The starting design is a 75-residue minibinder that lays its first helix, the following loop and part of its second helix against an archaeal HEPN domain protein.

Target: MSIKDLEKEGLIRRLPIDKIKVKDSFRLAERDIKTSRGLIKEDPDWAFSIAYNAILQAGRALMFSHGYRPVGKAQHVSVIRFVETSLSHEVSKAVTTFDMMRRKRHRAVYDTAGSISTLEAKNAITRAEELLEKIRTKLKENGFLEK

Starting design: SRERAEVRRALMRLYIEVVDSEQPALLGNSAEQLAAAFSRLLELAKSGVDAEELVRGYRERGMTVAEIAQAILRR

Predicted structure:
């Protein structure tokens, strides 16, 4: 499946490239993942939820850098599909983690019975940091980020 | 607890709303700022304050995430 296929399916739409928007979205993701790691012991559910949103913002930055935005009723899924399509096989585990976090965030935000453990939050955040680094590399390669 | 989940929901909805607005200046240190306000809002919720309505009211007044977090901490 290609990026064009995602567009034809109505998951993404074209958006004029704005380098400032790309850079700011990714920098926010970096700041939020650092915040999430600092919260693991105090509130693993909150740490997990912030880390998920950080990955979402990094994925959006990658999408903006290609001239697209997410659309549709499941915009988070559109971002996940875009990251998987754009970064190919080298990110299979990280994308699986991102999708698992998407499903589990419902428990962390809406259900008290599904609280995220400290270990679970640490593992998810470590995987999130790996995905952010791969996205950072792509954004640097394409001239959106500096050192 | 039920109050904890409600507070988390209120603050996370605010965070997601700002993220979806695609206005990075509004996001600043928003996750950190809201995390700092979490315990105080939980205390208010346990005392009977409707956390979701309180946060929504602040947002409807045009307050930024930083202003909302500070307003919660001052209560």
């Amino acid at each position: 499946m290609s990026i064009k296929d995602l567009e034809k399916e109505g998951l993404i739409r074209r958006l004029p490239i704005d380098k400032i928007k790309v850079k700011d979205s990714f920098r926010l993701a970096e700041r939020d993942i650092k915040t999430s790691r600092g919260l693991i012991k105090e509130d693993p559910d909150w740490a997990f939820s912030i880390a998920y949103n950080a990955i979402l913002q990094a994925g959006r930055a990658l999408m903006f850098s290609h001239g697209y935005r997410p659309v549709g009723k499941a915009q988070h899924v559109s971002v996940i599909r875009f990251v998987e399509t754009s970064l190919s096989h080298e990110v299979s585990k990280a994308v699986t983690t991102f999708d698992m976090m998407r499903r589990k965030r419902h428990r962390a935000v809406y259900d008290t019975a599904g609280s995220i453990s400290t270990l679970e939050a640490k593992n998810a955040i470590t995987r999130a940091e790996e995905l952010l680094e791969k996205i950072r590399t792509k954004l640097k390669e394409n001239g959106f980020l500096e050192k | 607890s039920r109050e904890r989940a409600e507070v988390r929901r209120a603050l996370m909805r605010l965070y997601i709303e700002v993220v979806d607005s695609e206005q990075p200046a509004l996001l600043g240190n928003s996750a950190e700022q809201l995390a700092a306000a979490f315990s105080r809002l939980l205390e208010l919720a346990k005392s009977g304050v409707d956390a979701e309505e309180l946060v929504r009211g602040y947002r409807e007044r045009g307050m930024t995430v930083a202003e909302i977090a500070q307003a919660i901490l001052r209560r």

Binder Arg4 and Arg8 form salt bridges with target Asp43 and Asp45, respectively. Binder Arg8, Leu11, Met12, Leu34 and Ala35 gather around target Trp46, while the loop reaches target Lys21, Leu28 and Arg31.

All structures and effects on binding here are computed, not measured, and reflect how a structure prediction model judges the interface. Each round alters the running best, and residues belong to the binder unless marked as the target's.

## Round 1

Problem: What does Arg9→Lys/Met12→Tyr/Leu27→Gln do in helix 1 and the loop?

Solution: It ranks better and becomes the running best. Tyr12 keeps methionine's contacts with target Trp46 and Ser49, reaches target Arg105 and Val109, and hydrogen-bonds to target Asn53. Lys9 loses target Val109, and Gln27 stays against target Leu28. Tyrosine plausibly helps, but this round cannot separate the three.

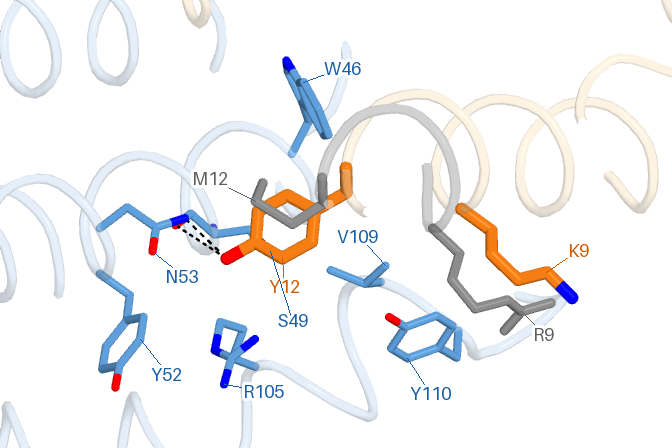
Met12→Tyr and Arg9→Lys near target Trp46, Asn53 and Tyr110, with old side chains gray, new ones orange and target residues blue. Dashes in these pictures mark polar contacts in a single prediction; a bond that most other predictions lack is treated as absent in the text.

## Round 2

Problem: How does Val7→Ile/Val19→Asn/Pro24→Ala fare in helix 1 and the loop?

Solution: It ranks far worse. Previously, Val19 meets target Gln57 and Arg60, Pro24 rests on target Asp24, Ser25 and Leu28, and Val7 has no steady partner. The variant cannot be placed reliably, so the cause stays open.

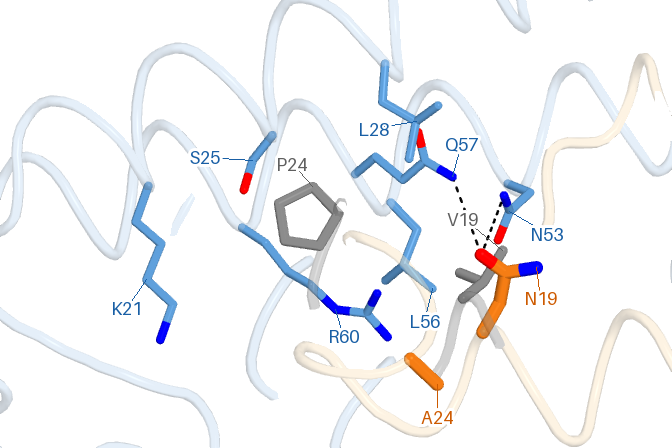
Val19→Asn and Pro24→Ala near target Ser25, Leu28, Gln57 and Arg60.

## Round 3

Problem: What follows from Arg8→Val/Tyr12→Val/Pro24→Asp in the same region?

Solution: The calculation strongly disfavors it and finds no dependable binding arrangement. Valines cannot reproduce Arg8's salt bridges or Tyr12's hydrogen bond, and the new aspartate may repel target Asp24. Any of these could contribute.

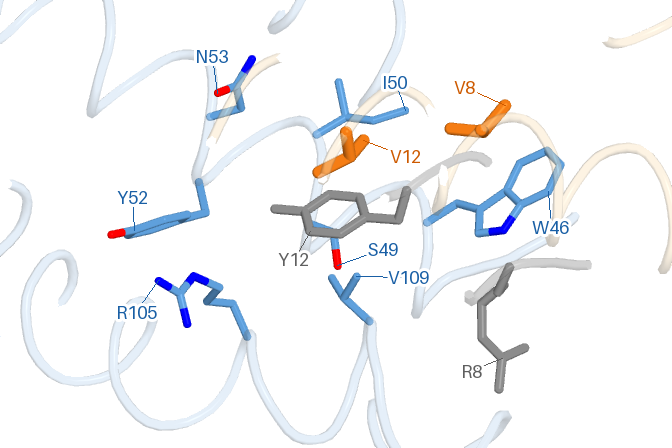
Tyr12→Val and Arg8→Val near target Trp46, Asn53 and Arg105.

## Round 4

Problem: Where does Ile16→Phe/Gln27→Gly/Ala31→Asp, spanning helix 1 to helix 2, rank?

Solution: Far worse, and its placement is uncertain. Phenylalanine adds bulk where Ile16 grazes target Arg105, glycine removes the side chain lying on target Leu28, and aspartate brings charge where Ala31 meets hydrophobic target Ile50. None can be singled out.

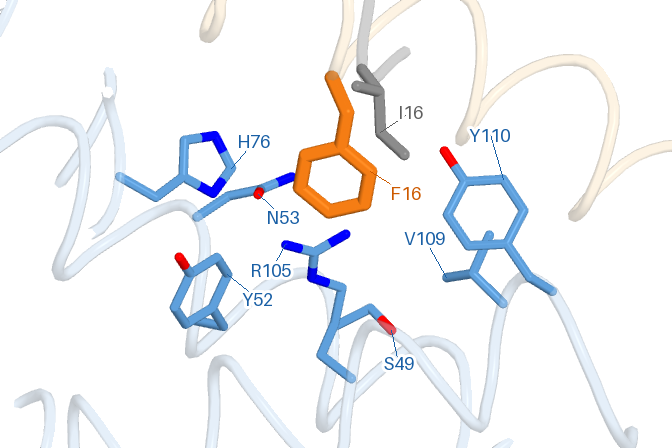
Ile16→Phe near target Tyr52, His76 and Arg105.

## Round 5

Problem: What is the effect of Ala35→Ser in helix 2?

Solution: It is favored by the calculation and carried forward. Serine keeps alanine's contact with target Leu39 and adds a hydrogen bond to target Trp46, against which Phe38 now also settles. The added hydroxyl probably helps secure that ring.

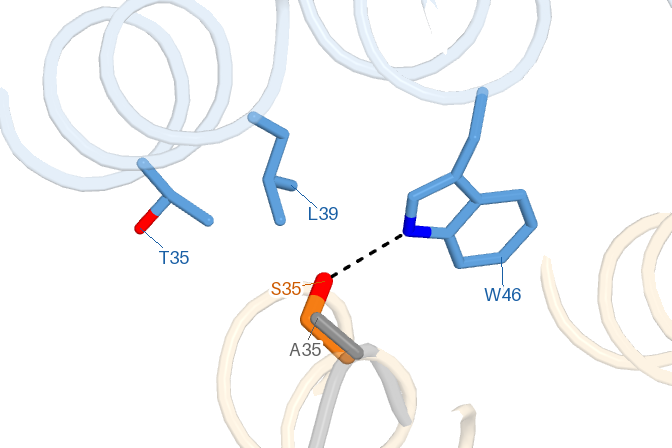
Ala35→Ser near target Thr35, Leu39 and Trp46.

## Round 6

Problem: How does Arg8→Glu in helix 1 compare?

Solution: It ranks far worse, with no trustworthy placement. Arg8 lies against target Asp43, Asp45 and Trp46, forming a salt bridge with the first. Glutamate would likely be repelled by this acidic patch.

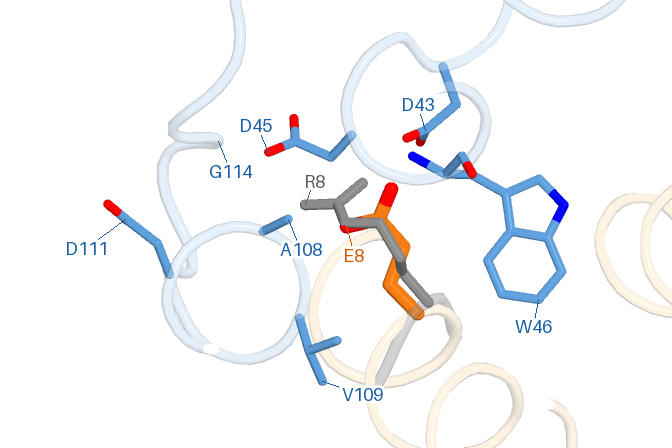
Arg8→Glu, laid onto the earlier design's pose, near target Asp43, Asp45 and Trp46.

## Round 7

Problem: What happens with Tyr15→Gln in helix 1?

Solution: The design ranks worse. Tyrosine hydrogen-bonds to target Asp32 and contacts target Ile50 and Asn53, whereas glutamine offers only a hydrogen bond to target Asn53. Losing nonpolar surface may be the cost.

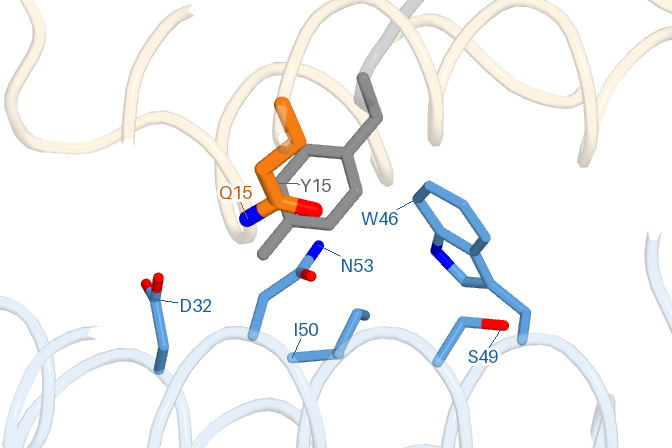
Tyr15→Gln near target Asp32, Ile50 and Asn53.

## Round 8

Problem: What happens with Tyr15→Leu at the same site?

Solution: This ranks better and joins the running best. Leucine gives up the bond to target Asp32 and only brushes target Trp46, Ile50 and Asn53, but Tyr12 gains packing against target Asn53, and Ile16 against target His76. A compact hydrophobic residue may let its neighbors sit closer.

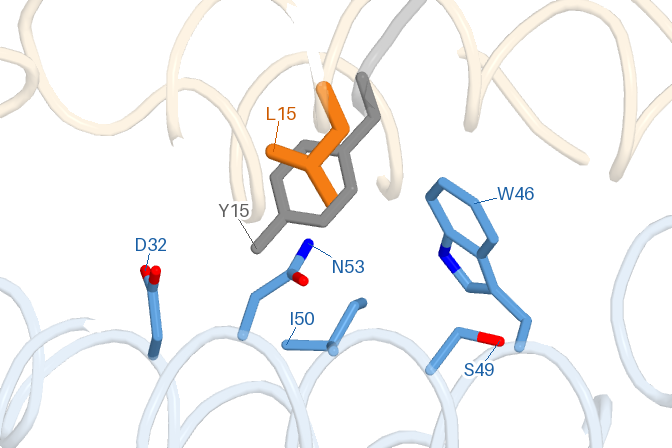
Tyr15→Leu near target Trp46, Ile50 and Asn53.

## Round 9

Problem: How does Arg8→Asp in helix 1 fare?

Solution: It is strongly disfavored, and the model cannot settle on a complex. Aspartate cannot replace arginine's salt bridge to target Asp43 and, like glutamate, probably sets like charges against each other.

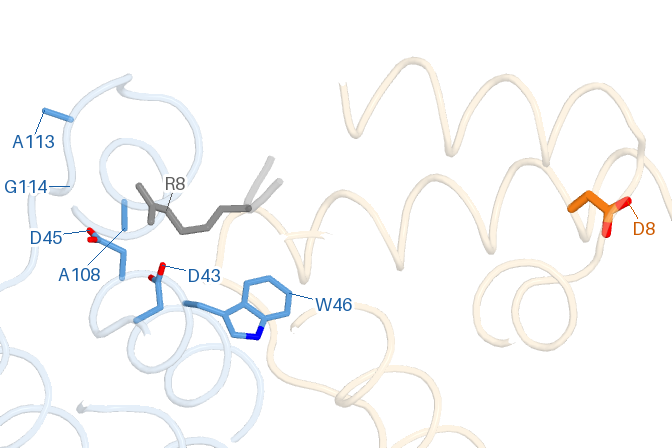
Arg8→Asp, laid onto the earlier design's pose, near target Asp43 and Asp45.

## Round 10

Problem: What does Ser35→Ala do in helix 2?

Solution: The reversal ranks far worse. The hydrogen bond to target Trp46 disappears and contact with target Leu39 becomes faint, supporting the inference that the hydroxyl matters.

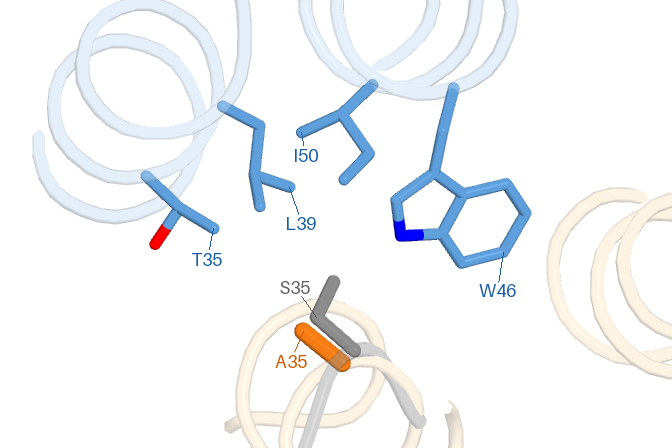
Ser35→Ala near target Thr35, Leu39 and Trp46.

## Round 11

Problem: Where does Arg4→Lys/Ile16→Ala/Ala25→Ile, in helix 1 and the loop, rank?

Solution: Far worse. Lys4 bonds to the backbone of target Glu42 but lacks arginine's salt bridge with target Asp43, and Ala16 no longer reaches target His76. Ile25 adds packing against target Asp24 and Leu28. The losses may outweigh that gain, though no substitution is isolated.

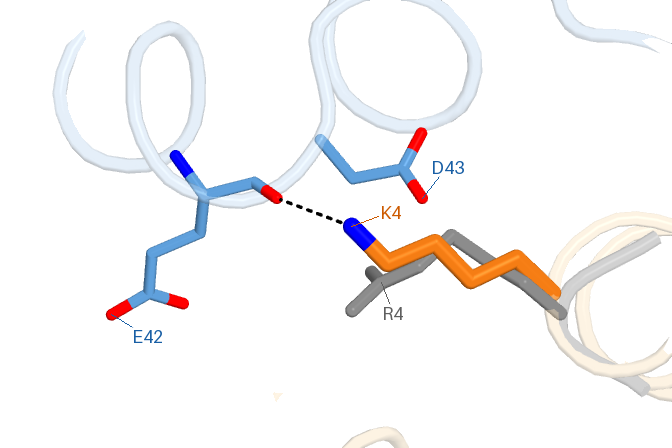
Arg4→Lys near target Glu42 and Asp43.

## Round 12

Problem: What follows from Val19→Asp in helix 1?

Solution: The calculation strongly disfavors it. Valine rests against target Asn53, Leu56 and Gln57. Aspartate keeps target Leu56 and hydrogen-bonds to target Gln57 and His76, but Tyr12 loses target Asn53 and Ile16 loses target His76. The new polar bonds seem to come at the neighbors' expense.

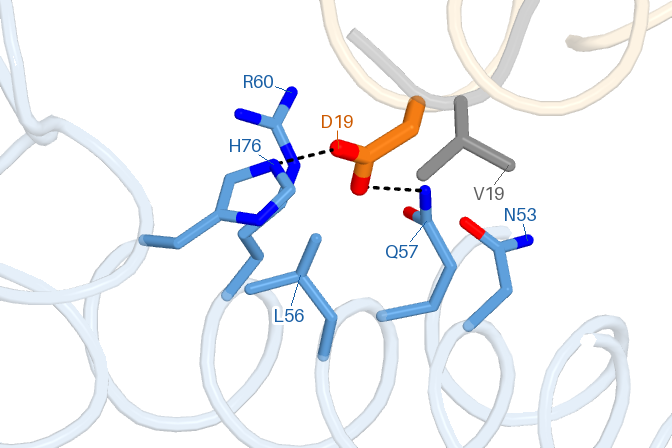
Val19→Asp near target Leu56, Gln57 and His76.

## Round 13

Problem: How does Arg8→Lys in helix 1 compare?

Solution: It ranks far worse. Lysine forms salt bridges with target Asp43 and Asp45, yet loses arginine's contact with target Trp46 and its hydrogen bond to the backbone of target Ala108. Arginine's reach and flat guanidinium group apparently supply something that charge alone does not.

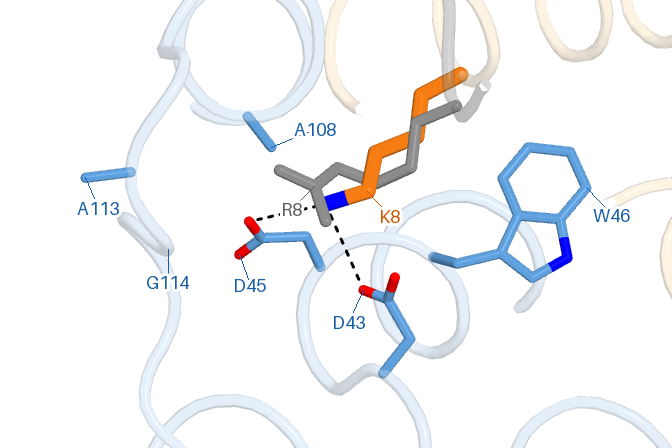
Arg8→Lys near target Asp43, Asp45, Trp46 and Ala108.

## Round 14

Problem: What does Arg13→Gln/Glu22→Trp/Ala25→Gly do in helix 1 and the loop?

Solution: It ranks worse. All three original residues touch the target only lightly. Trp22 spreads across target Lys21, Asp24, Ser25, Leu28 and Gln57, while Gln13 and Gly25 have no lasting partners. Tyr12 gains target Tyr110 but loses packing on target Trp46 and Ser49 and its bond to target Asn53, perhaps the costlier change.

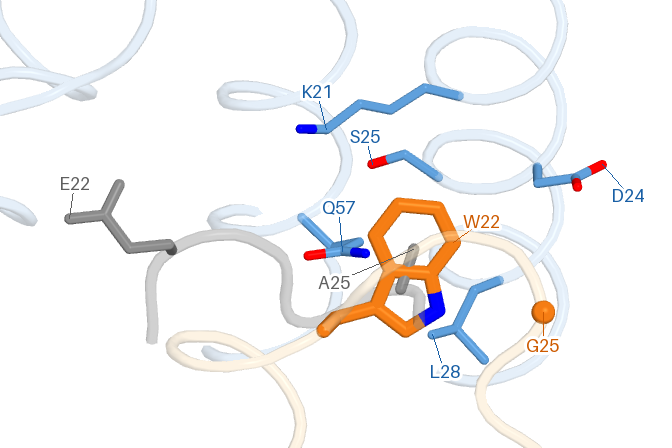
Glu22→Trp and Ala25→Gly, with the old binder laid onto the new pose, near target Lys21, Asp24 and Leu28.

## Round 15

Problem: What is the effect of Phe38→Val in helix 2?

Solution: It is heavily disfavored, leaving the binder's position uncertain. Phe38 leans on target Trp46, and valine is probably too short to replace that aromatic contact.

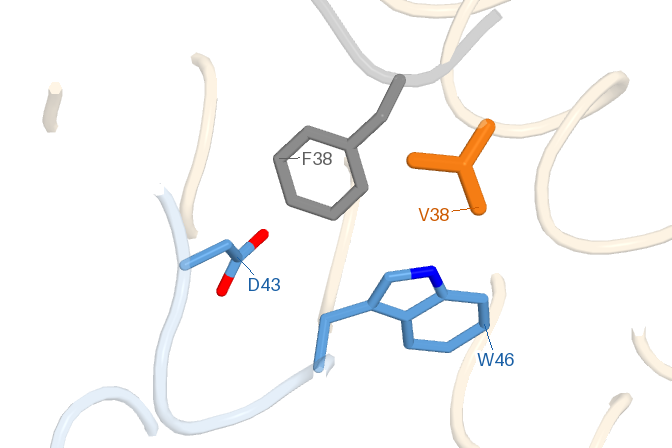
Phe38→Val near target Asp43 and Trp46.

## Round 16

Problem: How does Leu73→Arg in helix 4 fare?

Solution: It ranks better and is kept. Neither side chain steadily touches the target. Lys9 gains contact with target Val109, but the contacts offer no clear explanation.

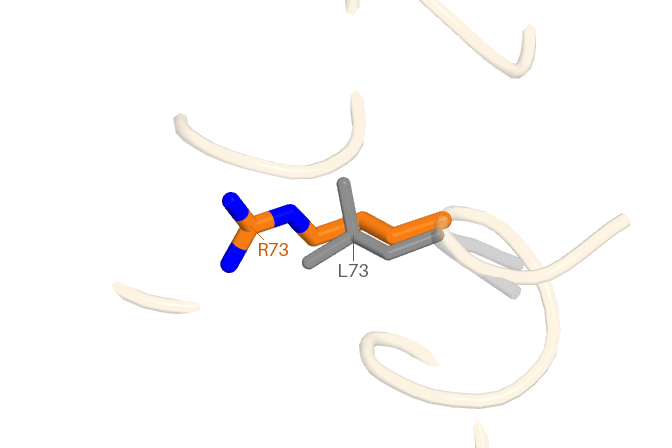
Leu73→Arg, with no target residue close enough to be drawn.

## Round 17

Problem: What happens with Tyr12→Met in helix 1?

Solution: Restoring methionine ranks worse. It retains target Trp46, Ser49 and Val109 but loses packing and hydrogen bonds with target Asn53 and Arg105. This isolates a contribution from tyrosine, probably involving its hydroxyl.

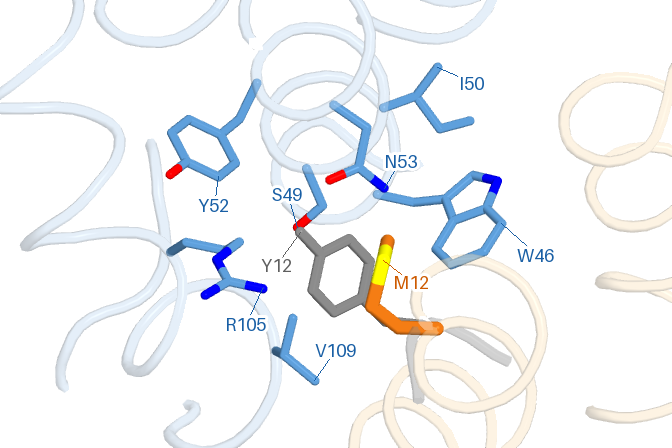
Tyr12→Met near target Trp46, Asn53 and Arg105.

## Round 18

Problem: Where does Tyr12→Leu rank?

Solution: Far worse. Leucine keeps and loses the same partners as methionine, but other contacts also go, including Asp20's salt bridge with target Arg60. Its branched shape may fit less readily than flexible methionine.

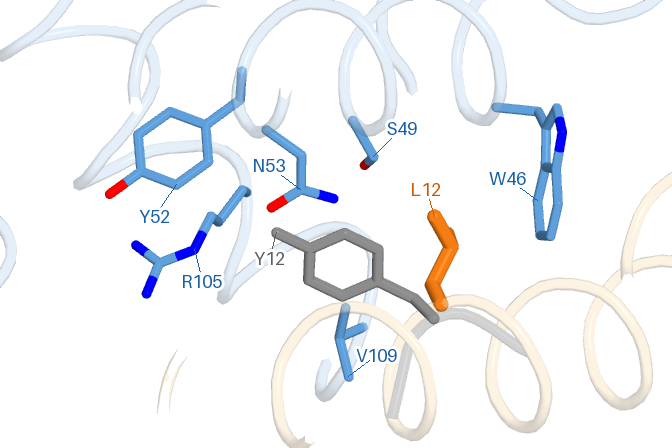
Tyr12→Leu near target Trp46, Ser49 and Val109.

## Round 19

Problem: What does Leu34→Phe do in helix 2?

Solution: The calculation strongly disfavors it. Leucine grazes target Trp46, while phenylalanine finds no steady partner, and Asp20 and Glu22 lose contacts with target Arg60. The larger ring may shift how the binder sits.

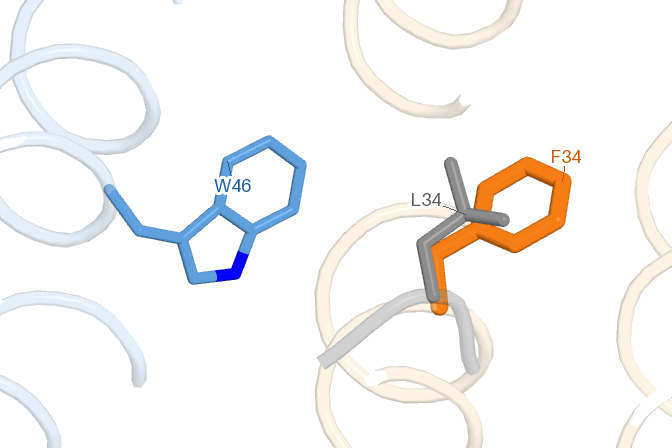
Leu34→Phe near target Trp46.

## The resulting design

The overall best, from round 16, carries Arg9→Lys/Met12→Tyr/Tyr15→Leu/Leu27→Gln/Ala35→Ser/Leu73→Arg. It ranks far better than the start, and its interface is predicted with confidence.

Final design: SRERAEVRKALYRLLIEVVDSEQPALQGNSAEQLSAAFSRLLELAKSGVDAEELVRGYRERGMTVAEIAQAIRRR

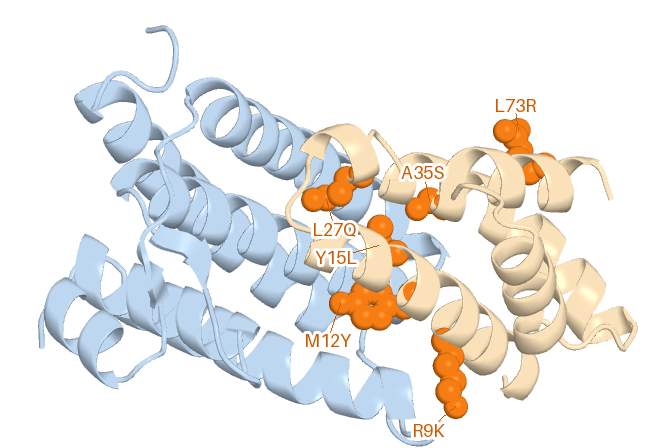
The whole final complex, with the target pale blue, the binder pale orange and side chains that differ from the start as orange spheres.

## What this target wants

The predictions favor a binder that surrounds target Trp46 with Arg8, Leu11, Tyr12, Ser35 and Phe38. Position 8 does best as arginine, which joins Arg4 at the target's acidic patch. Position 12 suits tyrosine, combining packing with hydrogen bonds to target Asn53 and Arg105. A small hydroxyl is preferred at 35, an aromatic ring at 38, and modest hydrophobic side chains at 15, 19 and 34. In the final model, Asp20 and Glu22 also pair with target Arg60.

The predictions argue against acids or even lysine at 8, methionine or leucine at 12, glutamine at 15, aspartate at 19, extra bulk at 34 and a shorter side chain at 38. They also caution against adding contacts at the expense of those Tyr12 already makes.